# Substitutions in a minibinder against a MafI family immunity protein

The surface covered by the binder was largely helical, with a patch of aromatic and aliphatic side chains bordered by acidic residues and short loops. It belonged to a MafI family immunity protein from the Telluria group, possibly to a single domain of it. None of the binders described here was made or assayed; both structures and binding effects were computed.

Target sequence: MLLEKAQDLLSPEVFQEHEITLTQMADFIEHNELGLAFVWLKSIAEESQWDSVELLNTLLLAAENMNRTDDGNALRQRLRELA

Starting minibinder, 94 residues: RAVLITVDPDTGEIEVEPDKQDTDPTYTNITVEQDPDDKLKFTLTYDGPPATVSMYQKVKSSDKEVEVETKGPNKYVVGNLKDGAKYYAQIRNQ

Modelled complex:
């Protein structure tokens, strides 16, 4: 699952810093609340790991699969800035 | 099922983002409408069996549960909205 893959791309330091939010994400995923899970994970990335190309590409794929066009556009723009 | 609600910090109007990817047929026609006479309130409605409905204000360190007023089967009112705040609702089978 792309959201879980993205979570695995968080550094150990970022994972520990955001453990409460990540626990909420697991609960959202368990209840098929994938929009909330995406928003929480993107928020962690924005705050703590916004220069990770592999993480951002994984989030972009998730946004595309979820038809989250505005999020996808923002992620593509950030990836261009990092190129 | 879930819904994300954002209150515009400048106008106080709400923006509603339902989970478009949720294919669960149990809870459908999920609607959030701001009260036409009170911008500090919105009403959540849905079709489906009785549910556990929870509402939260998303805050950075820990989400704050928000009081919901039940107005009938599958109908809940949230008041005292804050400008610029984000809220989410969860509709889960009991």
């Amino acid at each position: 699952m792309l959201l879980e893959k993205a979570q695995d791309l968080l550094s150990p330091e970022v994972f520990q810093e955001h453990e409460i939010t990540l626990t909420q994400m697991a609960d959202f995923i368990e209840h098929n609340e994938l929009g909330l899970a995406f928003v929480w994970l993107k928020s962690i990335a924005e705050e703590s790991q916004w220069d990770s190309v592999e993480l951002l590409n994984t989030l972009l794929l998730a946004a595309e699969n979820m038809n989250r066009t505005d999020d996808g556009n923002a992620l593509r723009q950030r990836l261009r800035e990092l190129a | 099922r879930a819904v994300l609600i954002t209150v515009d910090p400048d106008t106080g109007e709400i923006e509603v983002e339902p989970d478009k990817q949720d294919t669960d047929p149990t809870y459908t026609n999920i609607t959030v409408e701001q009260d036409p006479d009170d911008k500090l309130k919105f009403t959540l409605t849905y079709d489906g069996p009785p549910a556990t409905v929870s509402m939260y204000q998303k805050v950075k360190s820990s989400d704050k549960e928000v009081e919901v007023e039940t107005k009938g089967p599958n109908k809940y009112v949230v008041g005292n909205l804050k400008d610029g705040a984000k809220y989410y609702a969860q509709i889960r089978n009991q």

In the starting model, binder Y88 rested against target F28, L36 and W40. At the edges of this patch, binder R92 formed salt bridges with target D27 and E33, and binder K60 paired with target E47. Each candidate was made from, and compared with, the best design so far, called the parent.

## R1Y and R92T

What R1Y and R92T did, in essence, was sharply reduce predicted binding. No reliable pose emerged. In the parent, R1 on strand 1 only grazed target E33, whereas R92 on strand 9 lay against target H31 besides forming its salt bridges. Short, neutral threonine probably could not replace it, although the two substitutions were not separated.

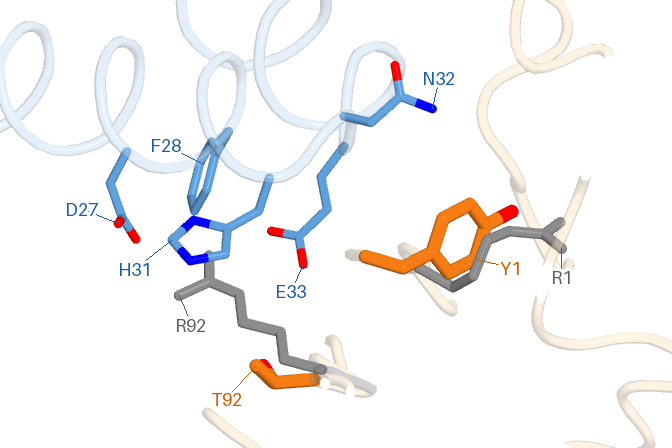
R92T and R1Y, laid onto the parent's pose near target D27, H31 and E33, with old side chains gray, new ones orange and target residues blue. The close-ups each come from a single predicted structure, whose polar contacts are dashed; the text follows the consensus of the predictions, so the two can differ.

## L4F and Q21N

With L4F and Q21N, the predicted binding outlook was strongly negative. L4 on strand 1 had touched target V39, and loop residue Q21 had hydrogen-bonded to the backbone of target M66. One side chain grew and the other shortened, but without a dependable model of the complex, the cause remained unclear.

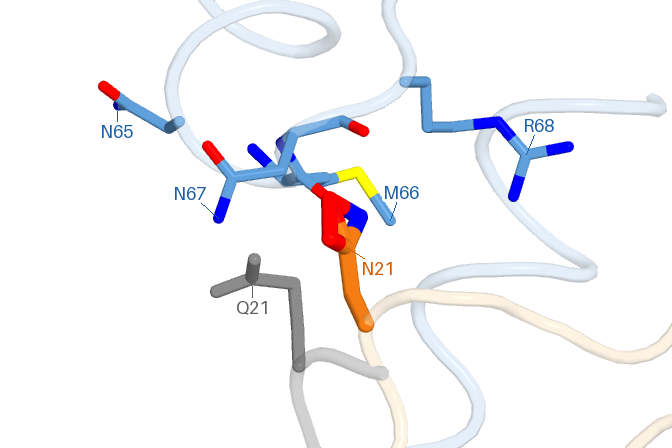
Q21N beside target N65, M66, N67 and R68.

## Y56W and D63F

The binder bearing Y56W and D63F was predicted to hold the target far better than the parent, and replaced it. On strand 5, Y56 had made no stable contact, whereas W56 lay against target F28 and W40. On strand 6, D63 had hydrogen-bonded to target Q24, whereas F63 nestled among target T21, V39, W40 and S43.

Together the rings probably buried more of the nonpolar patch. The binder also shifted, bringing its Y88 onto target V39 and breaking the salt bridge between its E17 and target R68.

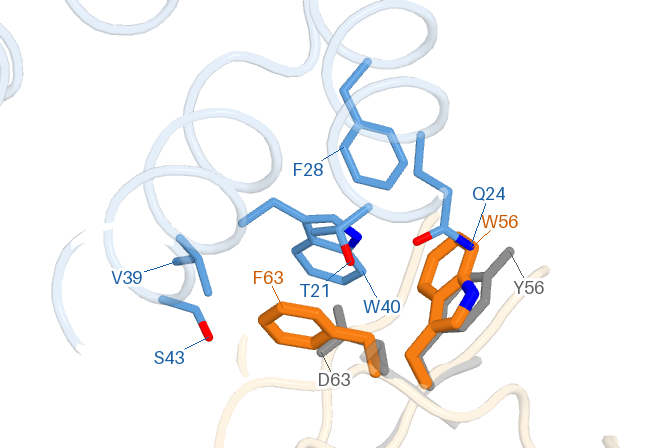
D63F and Y56W near target T21, F28, V39 and W40, with the old binder laid onto the new pose.

## F63W and R92N

The call for F63W and R92N was that predicted binding fell steeply. The binder could not be placed with confidence. Tryptophan may have fitted poorly where F63 met target V39 and W40, while asparagine lacked the charge and reach with which R92 engaged target D27 and E33.

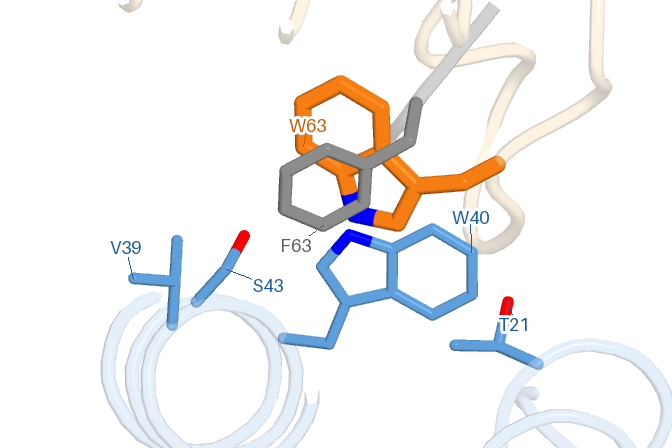
F63W among target T21, V39, W40 and S43.

## D19N and R92H

According to the calculations, D19N with R92H appeared to compromise binding severely. Loop residue D19 had hydrogen-bonded to the backbone of target G35, but no trustworthy pose showed whether asparagine could do likewise. Histidine, mostly uncharged at neutral pH, was probably a poor partner for target D27 and E33.

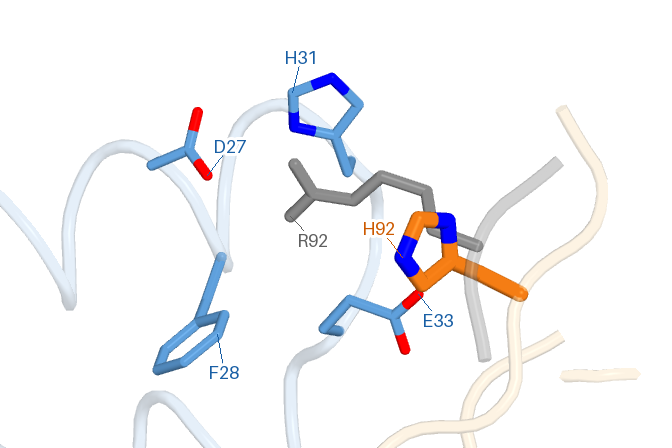
R92H beside target D27, F28, H31 and E33.

## A2V, K58L and Q90I

What A2V, K58L and Q90I did was greatly weaken predicted binding. In the parent, A2 on strand 1 touched target L36, K58 on strand 5 formed a salt bridge with target E46, and Q90 on strand 9 hydrogen-bonded to target E33. Aliphatic side chains could supply neither polar interaction, but the pose was uncertain and no single substitution could be blamed.

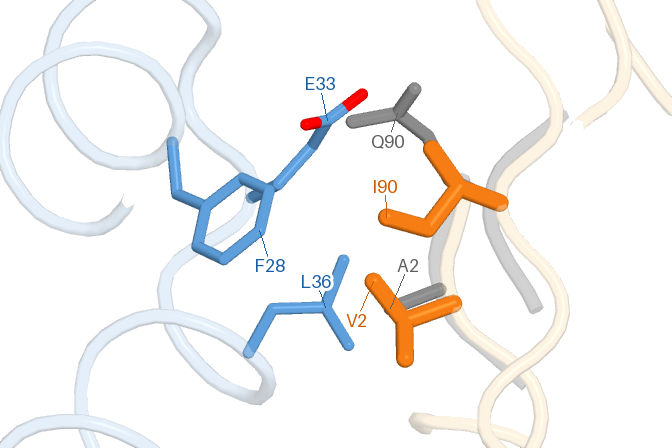
Q90I and A2V, laid onto the parent's pose near target F28, E33 and L36.

## S61M and R92L

For S61M with R92L, the computed binding outlook was very poor. Loop residue M61 still touched target E47 but lacked serine's hydrogen bond to it. L92 likewise stayed against target H31 while giving up the salt bridges to target D27 and E33, suggesting that nonpolar contact alone was insufficient at this edge. Binder D22 also came close to the similarly charged target E33.

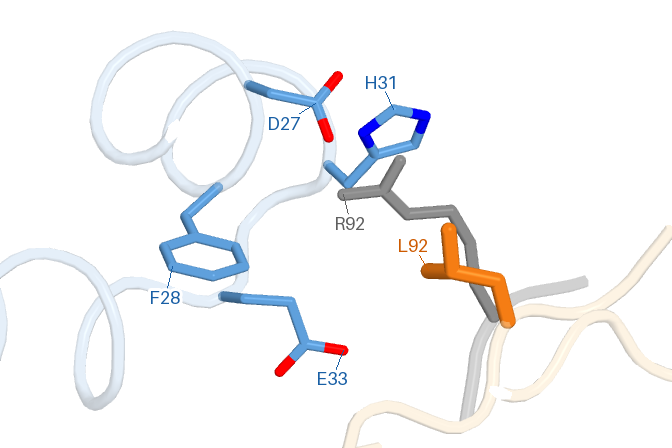
R92L near target D27, F28, H31 and E33.

## Y88M and R92H

The binder bearing Y88M and R92H was expected to hold the target far less well than the parent. Its placement was unresolved. Y88 on strand 9 had spread its ring across target L36, V39 and W40, which flexible methionine might cover poorly. Histidine again removed the arginine facing target D27 and E33, so either change could have been responsible.

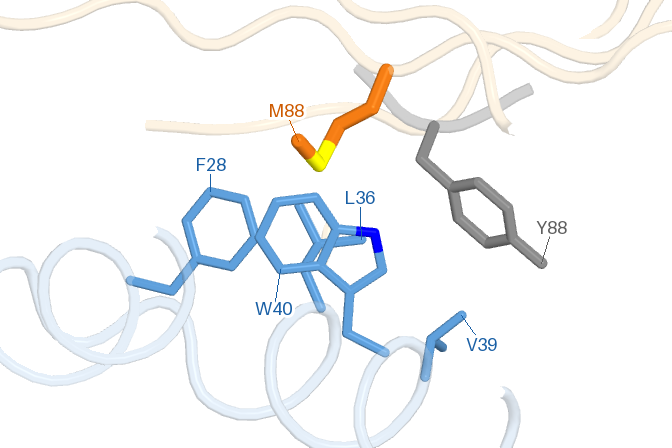
Y88M beside target F28, L36, V39 and W40.

## W56V and Y88L

For W56V and Y88L, the call was a large drop in predicted binding. Both original rings had contacted target W40, with W56 also covering target F28 and Y88 target L36 and V39. No convincing pose remained even though binder R92 was intact, suggesting that the smaller side chains left too much of the hydrophobic patch uncovered.

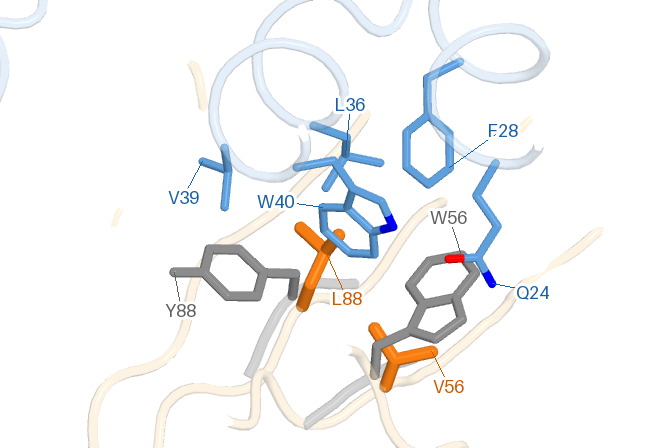
Y88L and W56V, laid onto the parent's pose near target F28, L36, V39 and W40.

## A2P, S61A and F63W

In the predictions, A2P, S61A and F63W appeared to impair binding greatly. P2 lost alanine's contact with target L36. A61 touched target I44 and E47 but no longer hydrogen-bonded to the latter, while W63 stayed on target V39 and W40 and hydrogen-bonded to target S43.

The binder shifted, separating its Y88 from target W40 and its Q90 from target E33. The larger ring may have displaced it, or proline may have distorted strand 1.

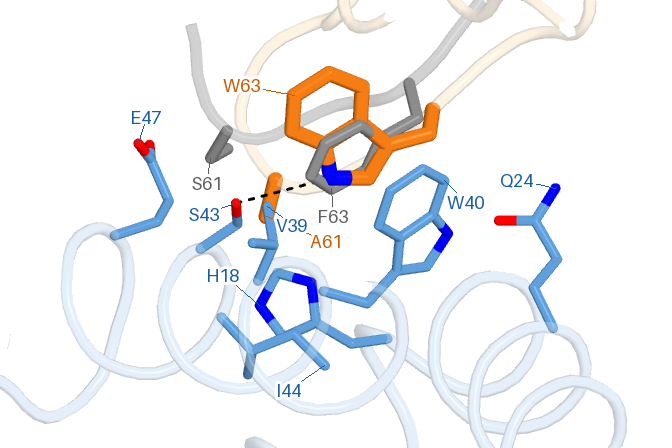
F63W and S61A with target Q24, V39, W40, S43, I44 and E47.

## F63R, Q90N and R92N

The effect of F63R, Q90N and R92N was essentially a steep loss of predicted binding. Modelling gave no secure arrangement. Arginine introduced a charge where F63 had met target V39 and W40, and the shorter asparagines on strand 9 may have fallen short of target D27 and E33.

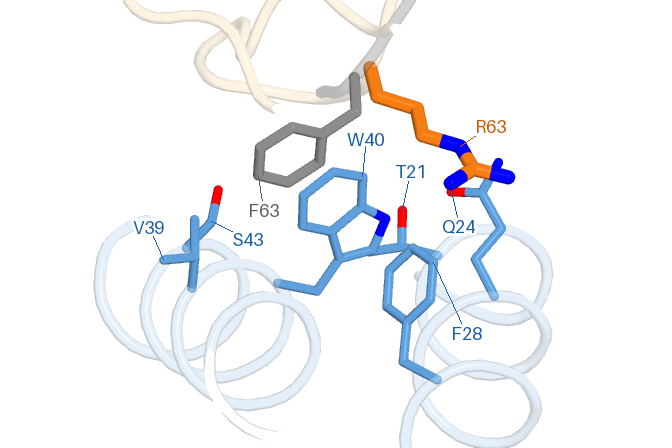
F63R, laid onto the parent's pose near target T21, V39, W40 and S43.

## Y88F and R92K

The modelled binding outlook for Y88F and R92K was strongly unfavorable. Although both substitutions were conservative, no reliable pose resulted. Lysine kept the charge facing target D27 and E33 but lacked arginine's flat, hydrogen-bonding guanidinium group. That geometry may have mattered, as may the hydroxyl of binder Y88.

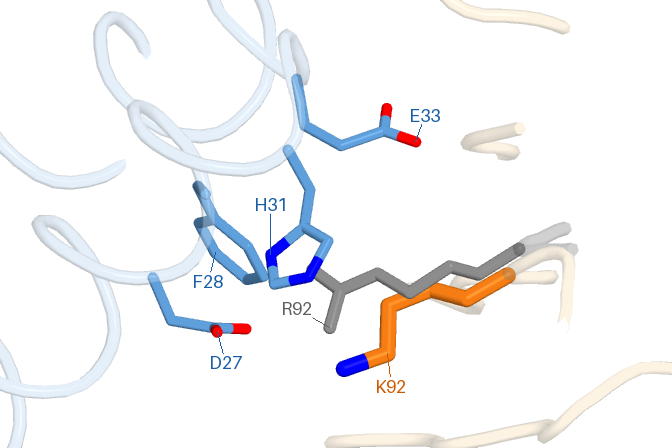
R92K beside target D27, F28, H31 and E33.

## A2F, D19Q and F63M

The binder bearing A2F, D19Q and F63M was predicted to attach far more weakly than the parent. Phenylalanine may have crowded target L36, glutamine may have disturbed the hydrogen bond to target G35, and methionine offered no ring to target W40. With no well-defined complex, these explanations remained tentative.

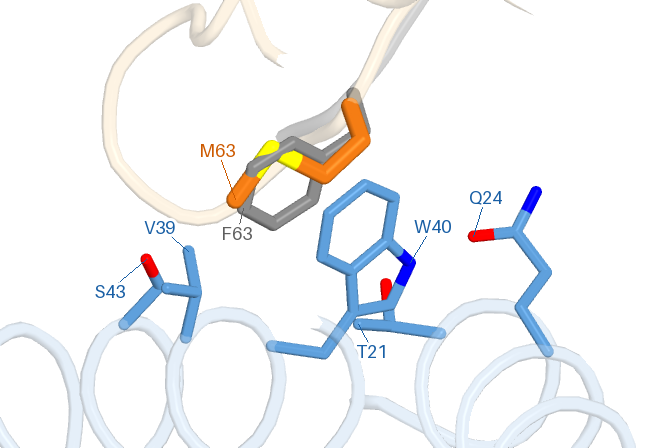
F63M among target T21, Q24, V39, W40 and S43.

## L4F, Q21N and S61K

The call for L4F, Q21N and S61K was that predicted binding rose, and this candidate became the parent. F4 reached target V39, which L4 had ceased to contact steadily. N21 hydrogen-bonded to target R68 and the backbone of target M66, replacing glutamine's bond to the backbone of target N65. K61 lay against target E47 without serine's hydrogen bond, and binder K58 exchanged its salt bridge to target E46 for a hydrogen bond to target S43.

L4F and Q21N had fared badly in the starting design. Their effect may therefore have depended on the pose adopted with W56 and F63, or on the accompanying S61K.

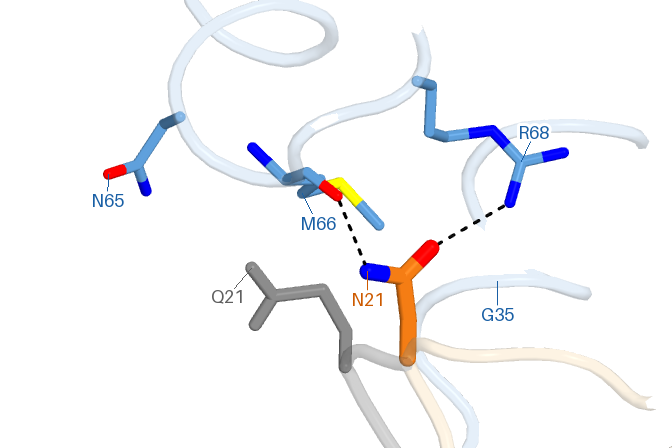
Q21N beside target G35, N65, M66 and R68.

## R1P and D22S

According to the calculations, R1P with D22S appeared to strengthen binding, and both were carried forward. P1, like arginine, only brushed target E33. In the loop, D22 had placed a negative charge near that same glutamate, whereas S22 hydrogen-bonded to it. Relief of repulsion was a plausible explanation, though D22S was not examined alone. The gain came despite binder Q90 losing its hydrogen bond, and binder R92 its salt bridge, to target E33.

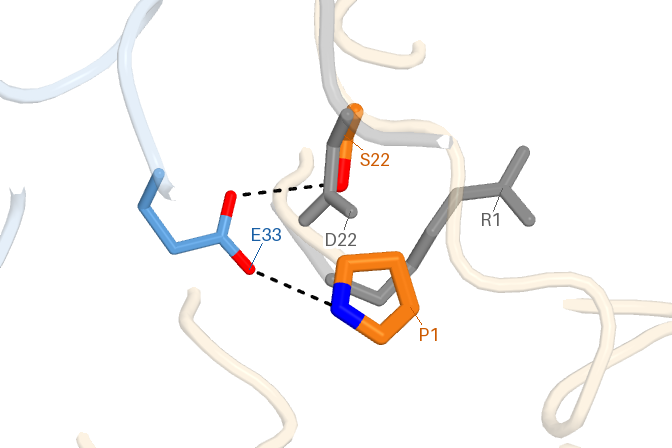
D22S and R1P near target E33.

## P1I, D19Y and S22T

For P1I, D19Y and S22T, the predicted binding outlook was negative. I1 gained a backbone hydrogen bond to target E33, but neither Y19 nor T22 kept a stable contact. The salt bridge from D19 to target R68 and the hydrogen bond from S22 to target E33 thus disappeared. Binder K20 and N21 also lost their bonds to the backbone of target N67 and M66, suggesting that the whole loop had loosened.

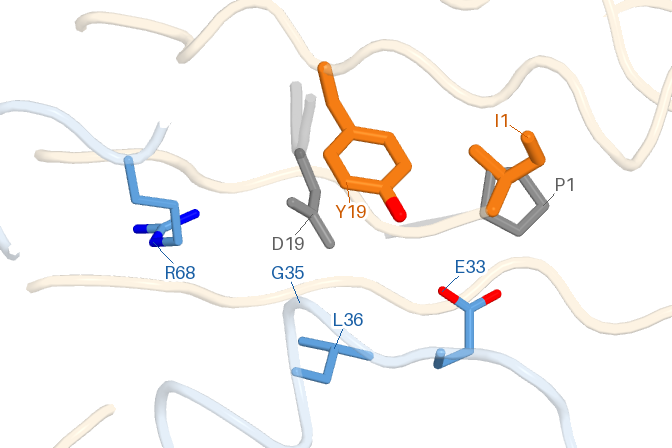
D19Y and P1I near target E33, G35, L36 and R68.

## F4Y and K61L

The binder bearing F4Y and K61L was predicted to hold the target about as well as the parent, which was retained. Y4 traded contact with target V39 for a hydrogen bond to target R68. L61 touched target E46 and E47 and made a backbone hydrogen bond to target S43, while binder F63 lost contact with target T21. These gains and losses may have cancelled.

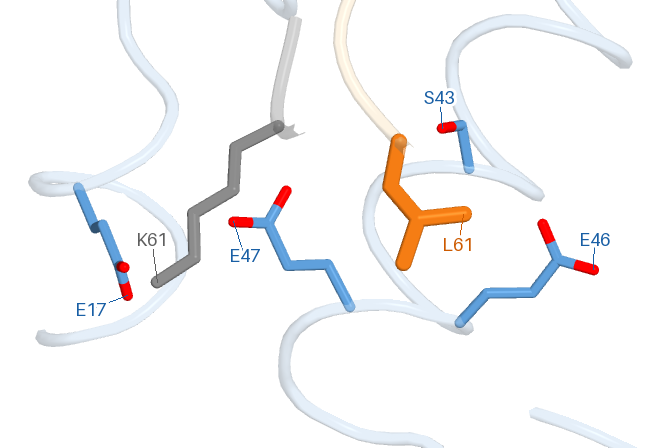
K61L beside target E17, S43, E46 and E47.

## The combined substitutions and the target's preferences

The best design arose from the R1P and D22S candidate and also carried L4F, Q21N, Y56W, S61K and D63F. Its interface was modelled confidently, and its predicted binding was far better than that of the start.

Final sequence: PAVFITVDPDTGEIEVEPDKNSTDPTYTNITVEQDPDDKLKFTLTYDGPPATVSMWQKVKKSFKEVEVETKGPNKYVVGNLKDGAKYYAQIRNQ

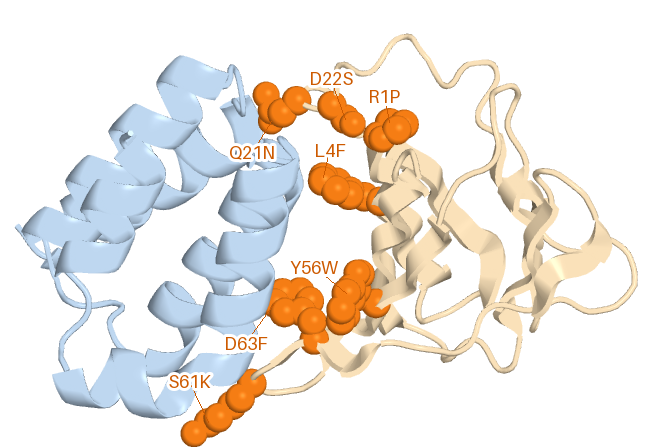
The final complex, with the target pale blue, the binder pale orange and side chains that differ from the start as orange spheres.

The predictions favored aromatic side chains at binder positions 56, 63 and 88, with W56, F63 and Y88 surrounding target W40 and covering target F28, L36 and V39. Binder A2 and Q90 flanked them against target L36. Arginine was preferred at position 92, pairing with target D27 and lying against target H31. Every candidate that replaced it fared far worse, although each carried other substitutions too.

The favored binder loop was polar, with D19 and N21 engaging target R68, K20 and N21 bonding to the target backbone, and a small, neutral S22 facing target E33. Binder positions 4 and 61 appeared more tolerant. The predictions argued against shrinking the central rings, placing tryptophan at position 63, adding bulk to the polar loop or keeping an acid at position 22, with the caveat that these preferences were all inferred from substitutions made in combination.